Computed substitutions in a three-helix minibinder against a poxvirus superoxide dismutase-like protein

The starting design was an 88-residue minibinder that sat against its target mainly through its second and third helices, with a smaller contribution from the first helix and the loop that follows it. The target was a superoxide dismutase-like protein from Chordopoxvirinae; the sequence used may be one domain of it. Nothing described here was made or tested in a laboratory: every structure, contact and binding effect is a computed prediction.

Target sequence: MNRYYRYYEFNKVIRRAVCLLKGTNIQGVINFEQLENGINIIFGVILGLREGYHGIHIHELGDETDGASSCGSHFNPNNRHHGSPNDEERHIGDLGNIYANKHGISYVYMIDGQISLDNENSIIGRALIIKENEDDFGRGNAEKSHIDGNSGKGIAWGIIGISN

Starting design: MKYDIEFSDDFTEEDKEYYRRFEKALEELEEILEEADKEDEKDDHAYDFFYFMKYRNEELYKNPEGADRLKNIAEMLEQALEAYRKNK

Modelled complex:
């Protein structure tokens, strides 16, 4: 049995969400599937990115009135410091990085155990934001490393909505 | 890759066509990844995505709700493949 299928073999999907990303010459779609054991599978395709790694974060507010700038800070209901997705010490919104190839395409597949679609810290109605630069996981030398991984400004964003 | 997918009786013709488009797109992605690998341009992230989608989809054609849930990704994947062909 392939390791990618195993999550679905033992756990049913109990909730789904979708985020349509938009930016200057950037478009994408990200799906979230929450399994009954609480794991979320995050997958999708994004076009128009500069080659390399880009930070990907859930921001507190689904307020797109000024694009990414109006979406607030990383979603951080537990008052933690910025980290990688694999760190216990992370913002709930700290999803790490995605990779864009030389054609500007990012094929996204991630597994996360901290986000939720159905508890008091649900990400529904919040913003998913793609950053211009790589998230350094709070381990860089820049002042902002501990805030947003020195990943720069948001270049594509969208609201995480309930889906079928 | 299967071309002769056996759908449950609940599938609309639109759902069936969508699954066939999506599976065809995955087959093309596989060919591109294999070609890139031969040229030492392997994209591990695309391989992870490909295998996830391939094996996940082997269960979705049994459930008509699955086709609708992946429509947005299939359209983006087809656009990505076309962009790849133009820029190769």
């Amino acid at each position: 049995m392939n390791r990618y299928y195993r999550y679905y073999e033992f756990n049913k999907v109990i909730r789904r969400a979708v985020c349509l990303l938009k930016g200057t010459n950037i478009q994408g779609v990200i799906n979230f599937e929450q399994l009954e054991n609480g794991i979320n599978i995050i997958f999708g395709v994004i076009l128009g990115l500069r080659e390399g790694y880009h930070g990907i974060h859930i921001h507190e507010l689904g307020d797109e009135t000024d694009g990414a700038s109006s979406c607030g800070s990383h979603f951080n209901p537990n008052n933690r410091h910025h980290g990688s997705p694999n760190d216990e010490e992370r913002h709930i919104g700290d999803l790490g990085n995605i990779y864009a190839n030389k054609h500007g395409i990012s094929y996204v597949y991630m597994i996360d155990g901290q986000i939720s679609l159905d508890n008091e810290n649900s990400i529904i109605g919040r913003a998913l934001i793609i950053k211009e630069n790589e998230d350094d996981f709070g381990r860089g030398n820049a002042e902002k490393s501990h805030i947003d991984g020195n990943s720069g400004k948001g270049i594509a964003w969208g609201i995480i909505g309930i889906s079928n | 890759m299967k071309y002769d997918i056996e759908f449950s009786d609940d599938f609309t013709e639109e759902d069936k066509e969508y699954y066939r488009r999506f599976e065809k797109a995955l087959e093309e992605l596989e060919e591109i990844l294999e070609e890139a690998d031969k040229e030492d341009e392997k994209d591990d992230h695309a391989y992870d995505f490909f295998y996830f989608m391939k094996y996940r989809n082997e269960e979705l054609y049994k459930n008509p709700e699955g086709a609708d849930r992946l429509k947005n990704i299939a359209e983006m994947l087809e656009q990505a493949l076309e962009a790849y062909r133009k820029n190769k």

Numbering ran sequentially along each chain. In the starting model, Phe52 of the binder's second helix lay among target residues Tyr4, Tyr8, Ile41, Phe43 and Tyr109. Nearby, Asp48 formed a salt bridge with target Arg3, and Arg56 formed one with target Glu33. On the third helix, Met76 lay along target strands that included Val29, Val45 and Leu47, and Tyr84 met target His103. In the loop, Glu41 paired with target Lys102. Each mutant below was compared with the running best, which began as this design.

1. The first mutant carried A36M on helix 1 and I73G on helix 3. It was predicted to bind more tightly than the starting design, so both substitutions were carried forward. Ala36 had made no steady contact, whereas Met36 lay against target Asn101 and His103. Ile73 had rested on target Phe43, and Gly73, with no side chain, touched nothing. The longer, nonpolar Met36 may have helped, but the pair was not separated, and the gain came despite the contact lost at position 73.

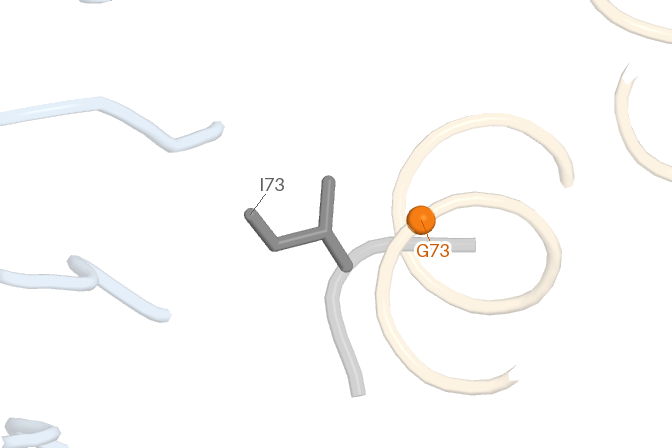
Close-up of I73G, with the old side chain in gray and the new residue in orange; no target residue (blue in these views) is close enough to be drawn. Throughout, dashed lines are the polar contacts of just the one model drawn; the text counts only contacts that most of the models share.

2. A46I, on helix 2, was modelled alone. The mutant performed about as well in silico as the running best, which stayed unchanged. Both Ala46 and Ile46 lay against target Tyr107, so the substitution enlarged a nonpolar side chain without changing its partner. Leu29 lost its contact with the same tyrosine, and Met36 its contacts with target Asn101 and His103. These losses may have offset any benefit of the added bulk.

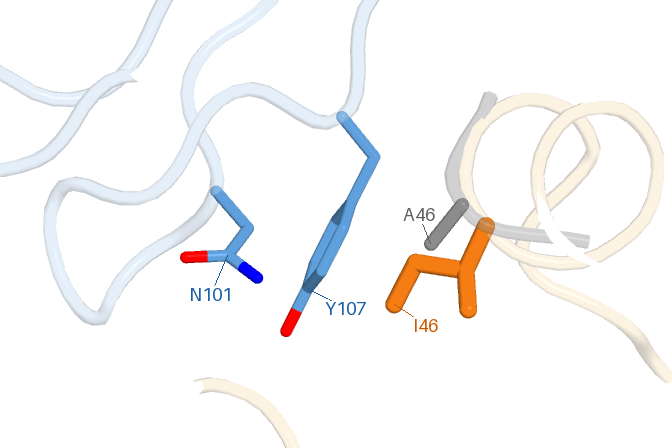
Close-up of A46I, with target Asn101 and Tyr107 drawn.

3. D48N and F49L changed neighboring residues on helix 2. Predicted binding was essentially level with the running best, and neither substitution was kept. Asp48 had a salt bridge with target Arg3 and a hydrogen bond to target Tyr4; uncharged Asn48 made only marginal contact with target Tyr4 and Tyr109. Phe49 had covered target Gly44, Val45, Tyr107 and Tyr109, but Leu49 kept only Tyr107. The contacts do not explain why so much could be lost at so little predicted cost.

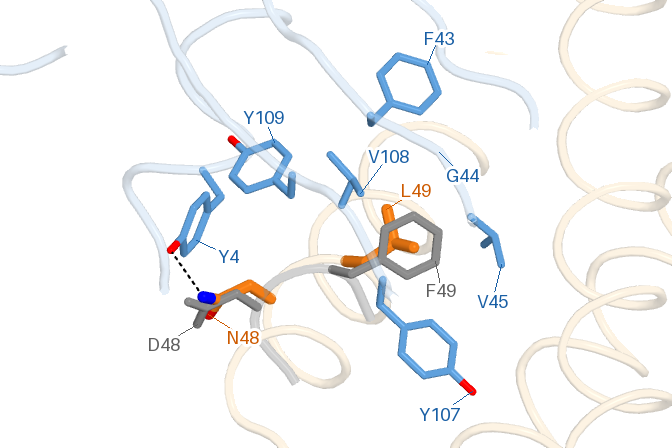
Close-up of F49L and D48N, with target residues including Tyr4, Val45, Tyr107 and Tyr109 drawn.

4. N72S and Y84N were both on helix 3. This mutant underperformed the running best in silico, and the latter was retained. Neither Asn72 nor Ser72 had a steady target contact. Tyr84 had rested on target His103, while Asn84 only grazed His103 and Ile105. Loss of the large aromatic ring is a plausible reason for the decline, although N72S was not tested separately.

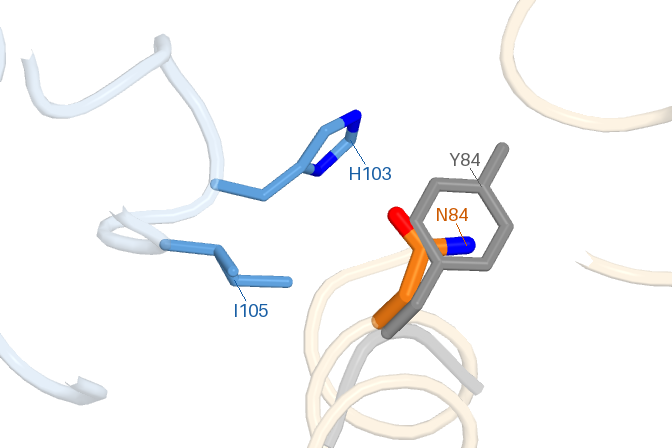
Close-up of Y84N, with target His103 and Ile105 drawn.

5. M76E and A80L altered two further helix 3 positions. The mutant was predicted to bind more weakly, so the running best still held Met76 and Ala80. Met76 had covered target Phe43, Gly44 and Val45, but Glu76 made only a marginal contact with target Asn31. Ala80 had met target Val45 and Tyr107; the bulkier Leu80 kept Val45 alone. A charged side chain is poorly suited to a nonpolar patch, which may account for part of the loss, but the two effects could not be divided.

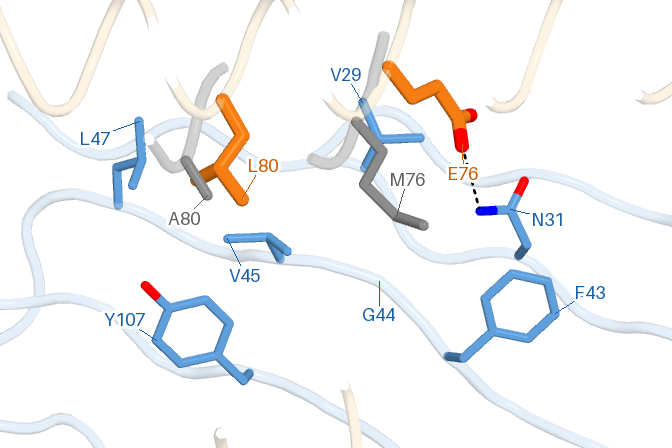
Close-up of M76E and A80L, with target residues including Asn31, Phe43, Val45 and Tyr107 drawn.

6. E41R in the loop was combined with F49I on helix 2. Predicted binding was much weaker, and the running best was left as it was. Glu41 had lain against target Lys102 and hydrogen-bonded to target His103, while Phe49 had covered target Gly44, Val45, Tyr107 and Tyr109. The mutant had no reliable modelled placement, so its new contacts could not be read. Arg41 would have brought positive charge toward Lys102, one possible cause, but F49I may equally have contributed.

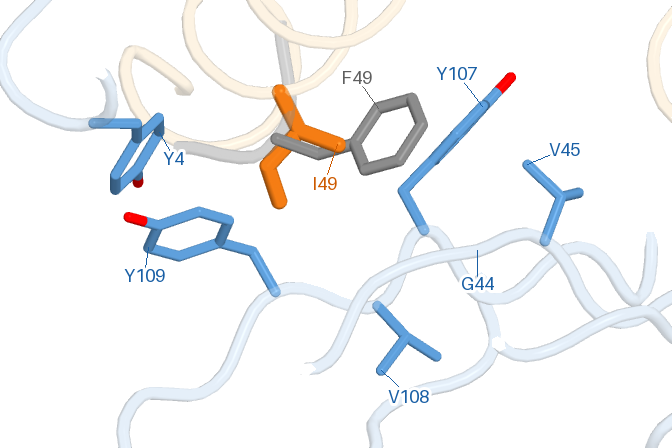
Close-up of F49I, with target residues including Gly44, Val45, Tyr107 and Tyr109 drawn.

7. E41Q and E65L fell in two different loops. The mutant matched the running best in silico, and neither substitution was adopted. Gln41 still lay against target Lys102 but lost the hydrogen bond to target His103. Position 65 had no steady target contact with either residue. Gln41 is close to Glu in size and remains polar, which may be why removing its charge cost little.

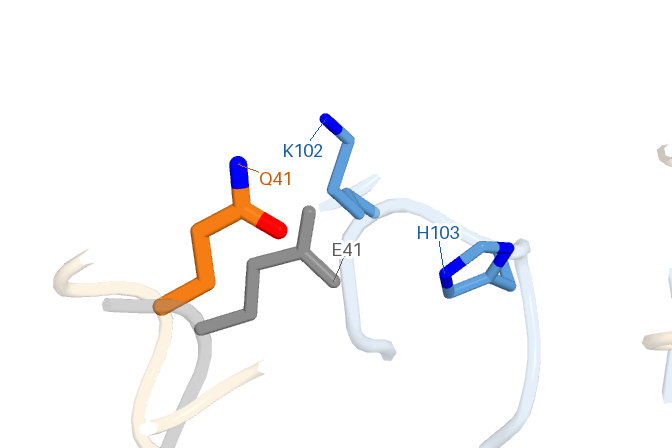
Close-up of E41Q, with target Lys102 and His103 drawn.

8. L29V on helix 1 was paired with Y55I on helix 2. Little changed in predicted binding, and the running best kept Leu29 and Tyr55. Leu29 had touched target Tyr107; the shorter Val29 did not. Tyr55 had contacted target Tyr4, Tyr5, Arg6 and Tyr8, with hydrogen bonds to the backbone of Tyr5 and Arg6, while Ile55 kept only Arg6. Elsewhere, Glu59 gained a salt bridge with target Arg6, which may have compensated in part.

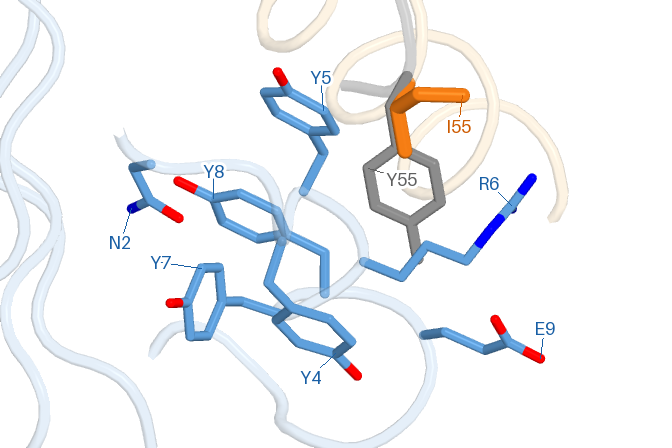
Close-up of Y55I, with target residues including Tyr4, Tyr5, Arg6 and Tyr8 drawn.

9. A46Y on helix 2 and R69W on helix 3 were introduced together. The mutant was predicted to bind far more weakly, and both substitutions were dropped. Tyr46 still lay against target Tyr107, as Ala46 had. Arg69 had contacted target Arg16, despite the like charge, and hydrogen-bonded to the backbone of target Asn164; Trp69 moved to target Val13. The loss of Arg69's polar interaction may have mattered, but the added bulk of Tyr46 cannot be excluded.

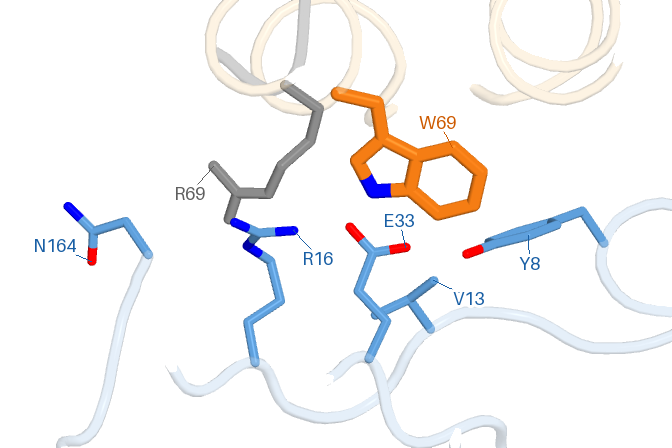
Close-up of R69W, with target residues including Val13, Arg16, Glu33 and Asn164 drawn.

10. E65D, in the loop between helices 2 and 3, was modelled alone. It outperformed the running best in silico, and Asp65 was carried forward with Met36 and Gly73. Neither Glu65 nor Asp65 had a steady target contact, and both are acidic, with Asp one carbon shorter. Tyr55 gained target Asn2 but lost Tyr8 and a hydrogen bond to the backbone of Tyr5. The contacts do not account for the improvement.

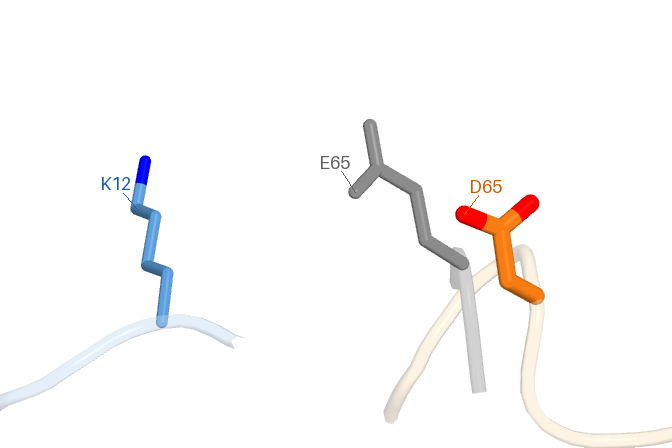
Close-up of E65D, with target Lys12 drawn.

11. F52L and Y55S both trimmed aromatic residues on helix 2. The mutant was predicted to bind more weakly than the running best, which kept both aromatics. Phe52 had touched target Tyr4, Tyr5, Tyr8, Ile41, Phe43 and Tyr109; Leu52 gave up Tyr4 and Tyr5. Tyr55 had rested on target Asn2 and Tyr5, whereas Ser55 made only slight contact with Tyr5 and Arg6. Lost aromatic and nonpolar surface probably contributed, though the share of each substitution is unknown.

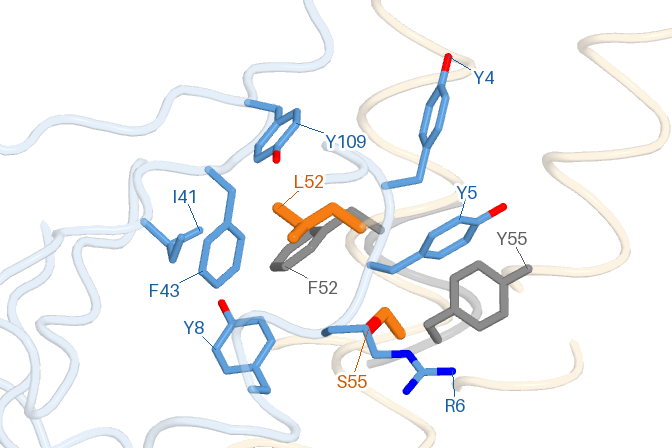
Close-up of F52L and Y55S, with target residues including Tyr4, Tyr5, Tyr8 and Phe43 drawn.

12. Y47E, on helix 2, was a single substitution. It underperformed in silico and was not retained. Neither Tyr47 nor Glu47 had a steady target contact, so any effect on the interface was indirect. Asp48 lost its hydrogen bond and packing with target Tyr4, and Tyr51 also left that residue, while Phe49 and Tyr55 gained contacts. The new negative charge may have disturbed the helix locally, but the contacts alone do not settle the matter.

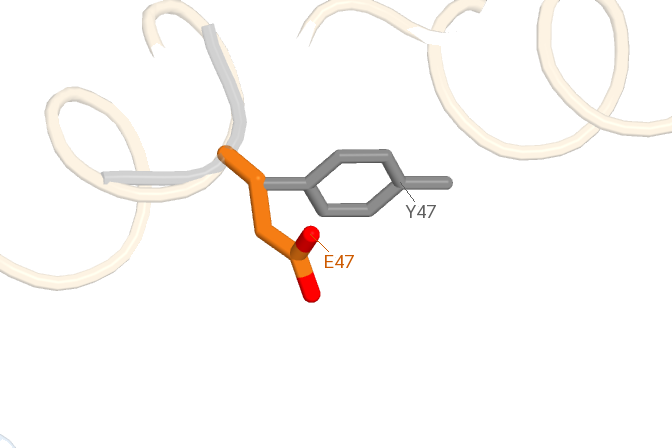
Close-up of Y47E; no target residue is close enough to be drawn.

13. M53R and Y55D both placed charge on helix 2. Predicted binding fell sharply, and the running best remained in place. Arg53 still lay against target Phe43, as Met53 had. Tyr55 had met target Asn2 and Tyr5, while Asp55 had no steady contact. Replacing a large aromatic side chain with a small charged one offers a reasonable partial explanation, but M53R was present too, and its effect was not isolated.

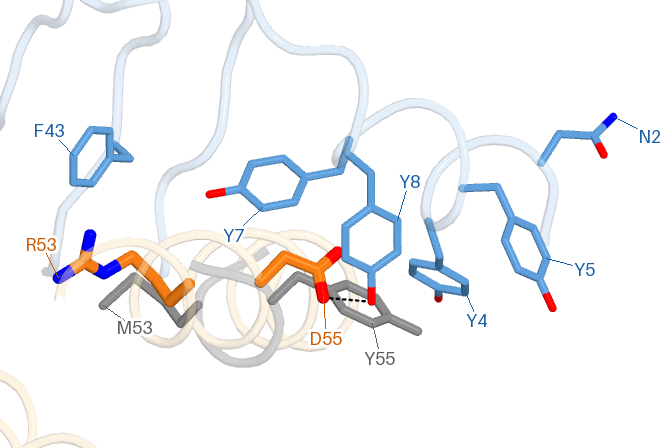
Close-up of Y55D and M53R, with target residues including Asn2, Tyr5, Tyr8 and Phe43 drawn.

14. N57K and Y61D were placed further along helix 2. The mutant was predicted to bind more weakly, and neither substitution was kept. Positions 57 and 61 had no steady target contact before or after the change, and no other contact shifted. The interface therefore gives no explanation. Both substitutions introduced charge, which might have affected the binder itself, but this remains conjecture.

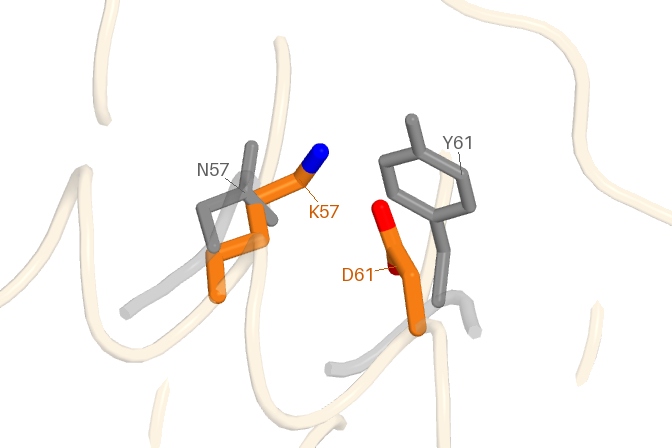
Close-up of N57K and Y61D; no target residue is close enough to be drawn.

15. D43Y in the loop was joined by F52I on helix 2. The mutant was much poorer in silico, and the running best retained Asp43 and Phe52. Asp43 had rested on target Tyr99 and hydrogen-bonded to target Asn101. Phe52 had touched target Tyr4, Tyr5, Tyr8, Ile41, Phe43 and Tyr109. No dependable placement emerged for the mutant, so its contacts cannot be interpreted. Losing a small acid and a broad aromatic together may have been costly, but neither can be singled out.

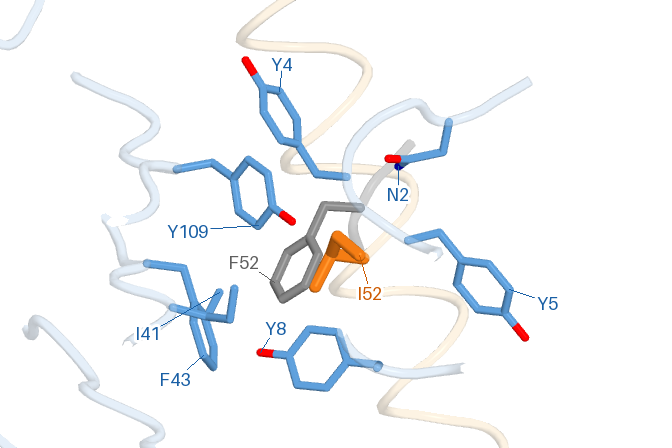
Close-up of F52I, with target residues including Tyr4, Tyr8, Ile41, Phe43 and Tyr109 drawn.

16. D48E and R56Y were both on helix 2. Predicted binding was about equal to that of the running best, which was not altered. Glu48 stayed against target Tyr4 but lost the hydrogen bond that Asp48 had made. Arg56 had formed a salt bridge with target Glu33 and contacted target Tyr5 and Phe43. Tyr56 instead hydrogen-bonded to Glu33 and kept Phe43. Retaining a polar link to Glu33 may have limited the cost of losing the positive charge.

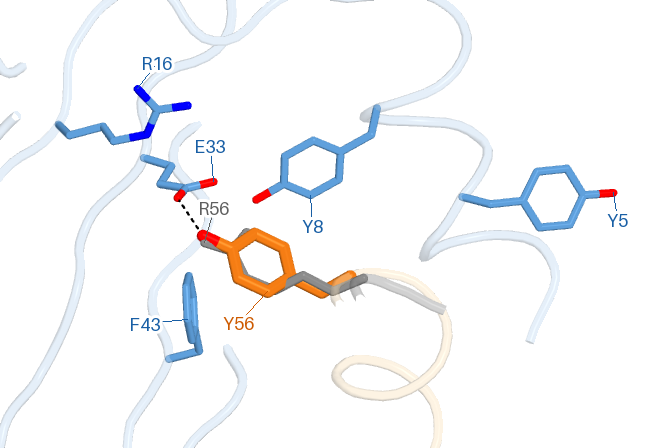
Close-up of R56Y, with target residues including Tyr5, Glu33 and Phe43 drawn.

17. R56A on helix 2 was combined with G73Y on helix 3. The mutant was predicted to bind more tightly than the running best, and both substitutions were adopted. Arg56 had formed a salt bridge with target Glu33 and touched target Tyr5 and Phe43; Ala56 met only target Tyr8. Gly73 had made no steady contact, whereas Tyr73 hydrogen-bonded to Glu33 and lay against Phe43. Tyr73 may thus have taken over much of Arg56's role, although the two changes were not tested apart.

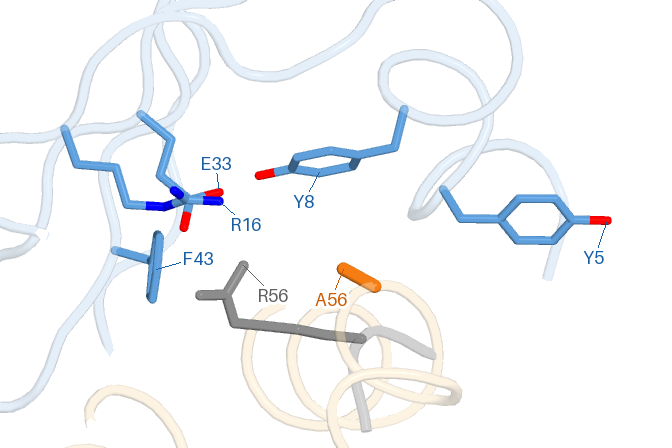
Close-up of R56A, with target residues including Tyr8, Glu33 and Phe43 drawn.

The overall best design was this last mutant. It differed from the starting design by A36M, R56A, E65D and I73Y, and was predicted to bind far more tightly.

Final design: MKYDIEFSDDFTEEDKEYYRRFEKALEELEEILEEMDKEDEKDDHAYDFFYFMKYANEELYKNPDGADRLKNYAEMLEQALEAYRKNK

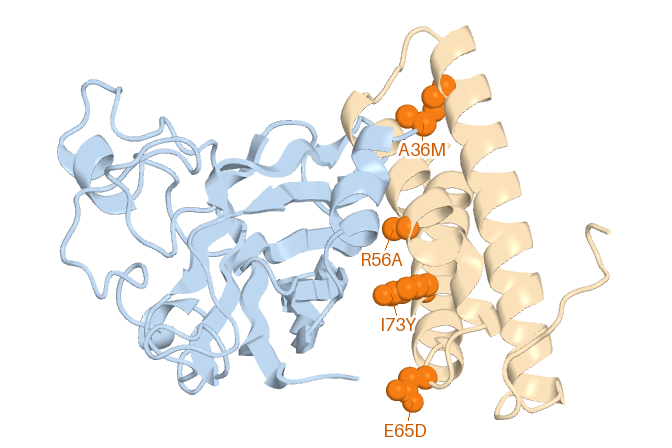
The whole final complex, with the target in pale blue, the binder in pale orange and the side chains that differ from the start as orange spheres.

What this target wants from a binder, according to these predictions, is a broad nonpolar and aromatic face with polar groups placed around it. Phe52 sat at the center of that face, against target Tyr4, Tyr8, Ile41, Phe43 and Tyr109. Both smaller replacements, Leu and Ile, accompanied weaker predictions, though always with a second substitution. Met76 suited the strand surface around target Val29, Gly44 and Val45, where Glu appeared in a weaker mutant. At position 84, the predictions favored Tyr beside target His103 over Asn, again with a second change present.

Target Glu33 called for a polar or positively charged partner. In the final model, Tyr73 hydrogen-bonded to it and Arg69 formed a salt bridge with it, while Ala56 left room nearby. The support is for the combination of Ala56 and Tyr73, not for either alone. Close to target Lys102 and His103, position 41 accepted Glu or Gln; Arg there coincided with a failed placement, but so did F49I.

Other positions were more forgiving. Ala46 could become Ile, while Tyr appeared only in a much weaker pair. Asp48 tolerated Asn or Glu in the combinations tried, despite its contacts with target Arg3 and Tyr4. Tyr55 could give way to Ile alongside L29V, but Ser and Asp occurred in weaker mutants, so a sizeable, uncharged side chain looks safer there.

Contacts were an incomplete guide. E65D improved the prediction and Y47E worsened it, each alone and without a steady contact at the changed position. The predictions therefore favor preserving the nonpolar center, keeping polar partners near Glu33, avoiding charge within the nonpolar patch, and checking substitutions outside the interface as carefully as those within it.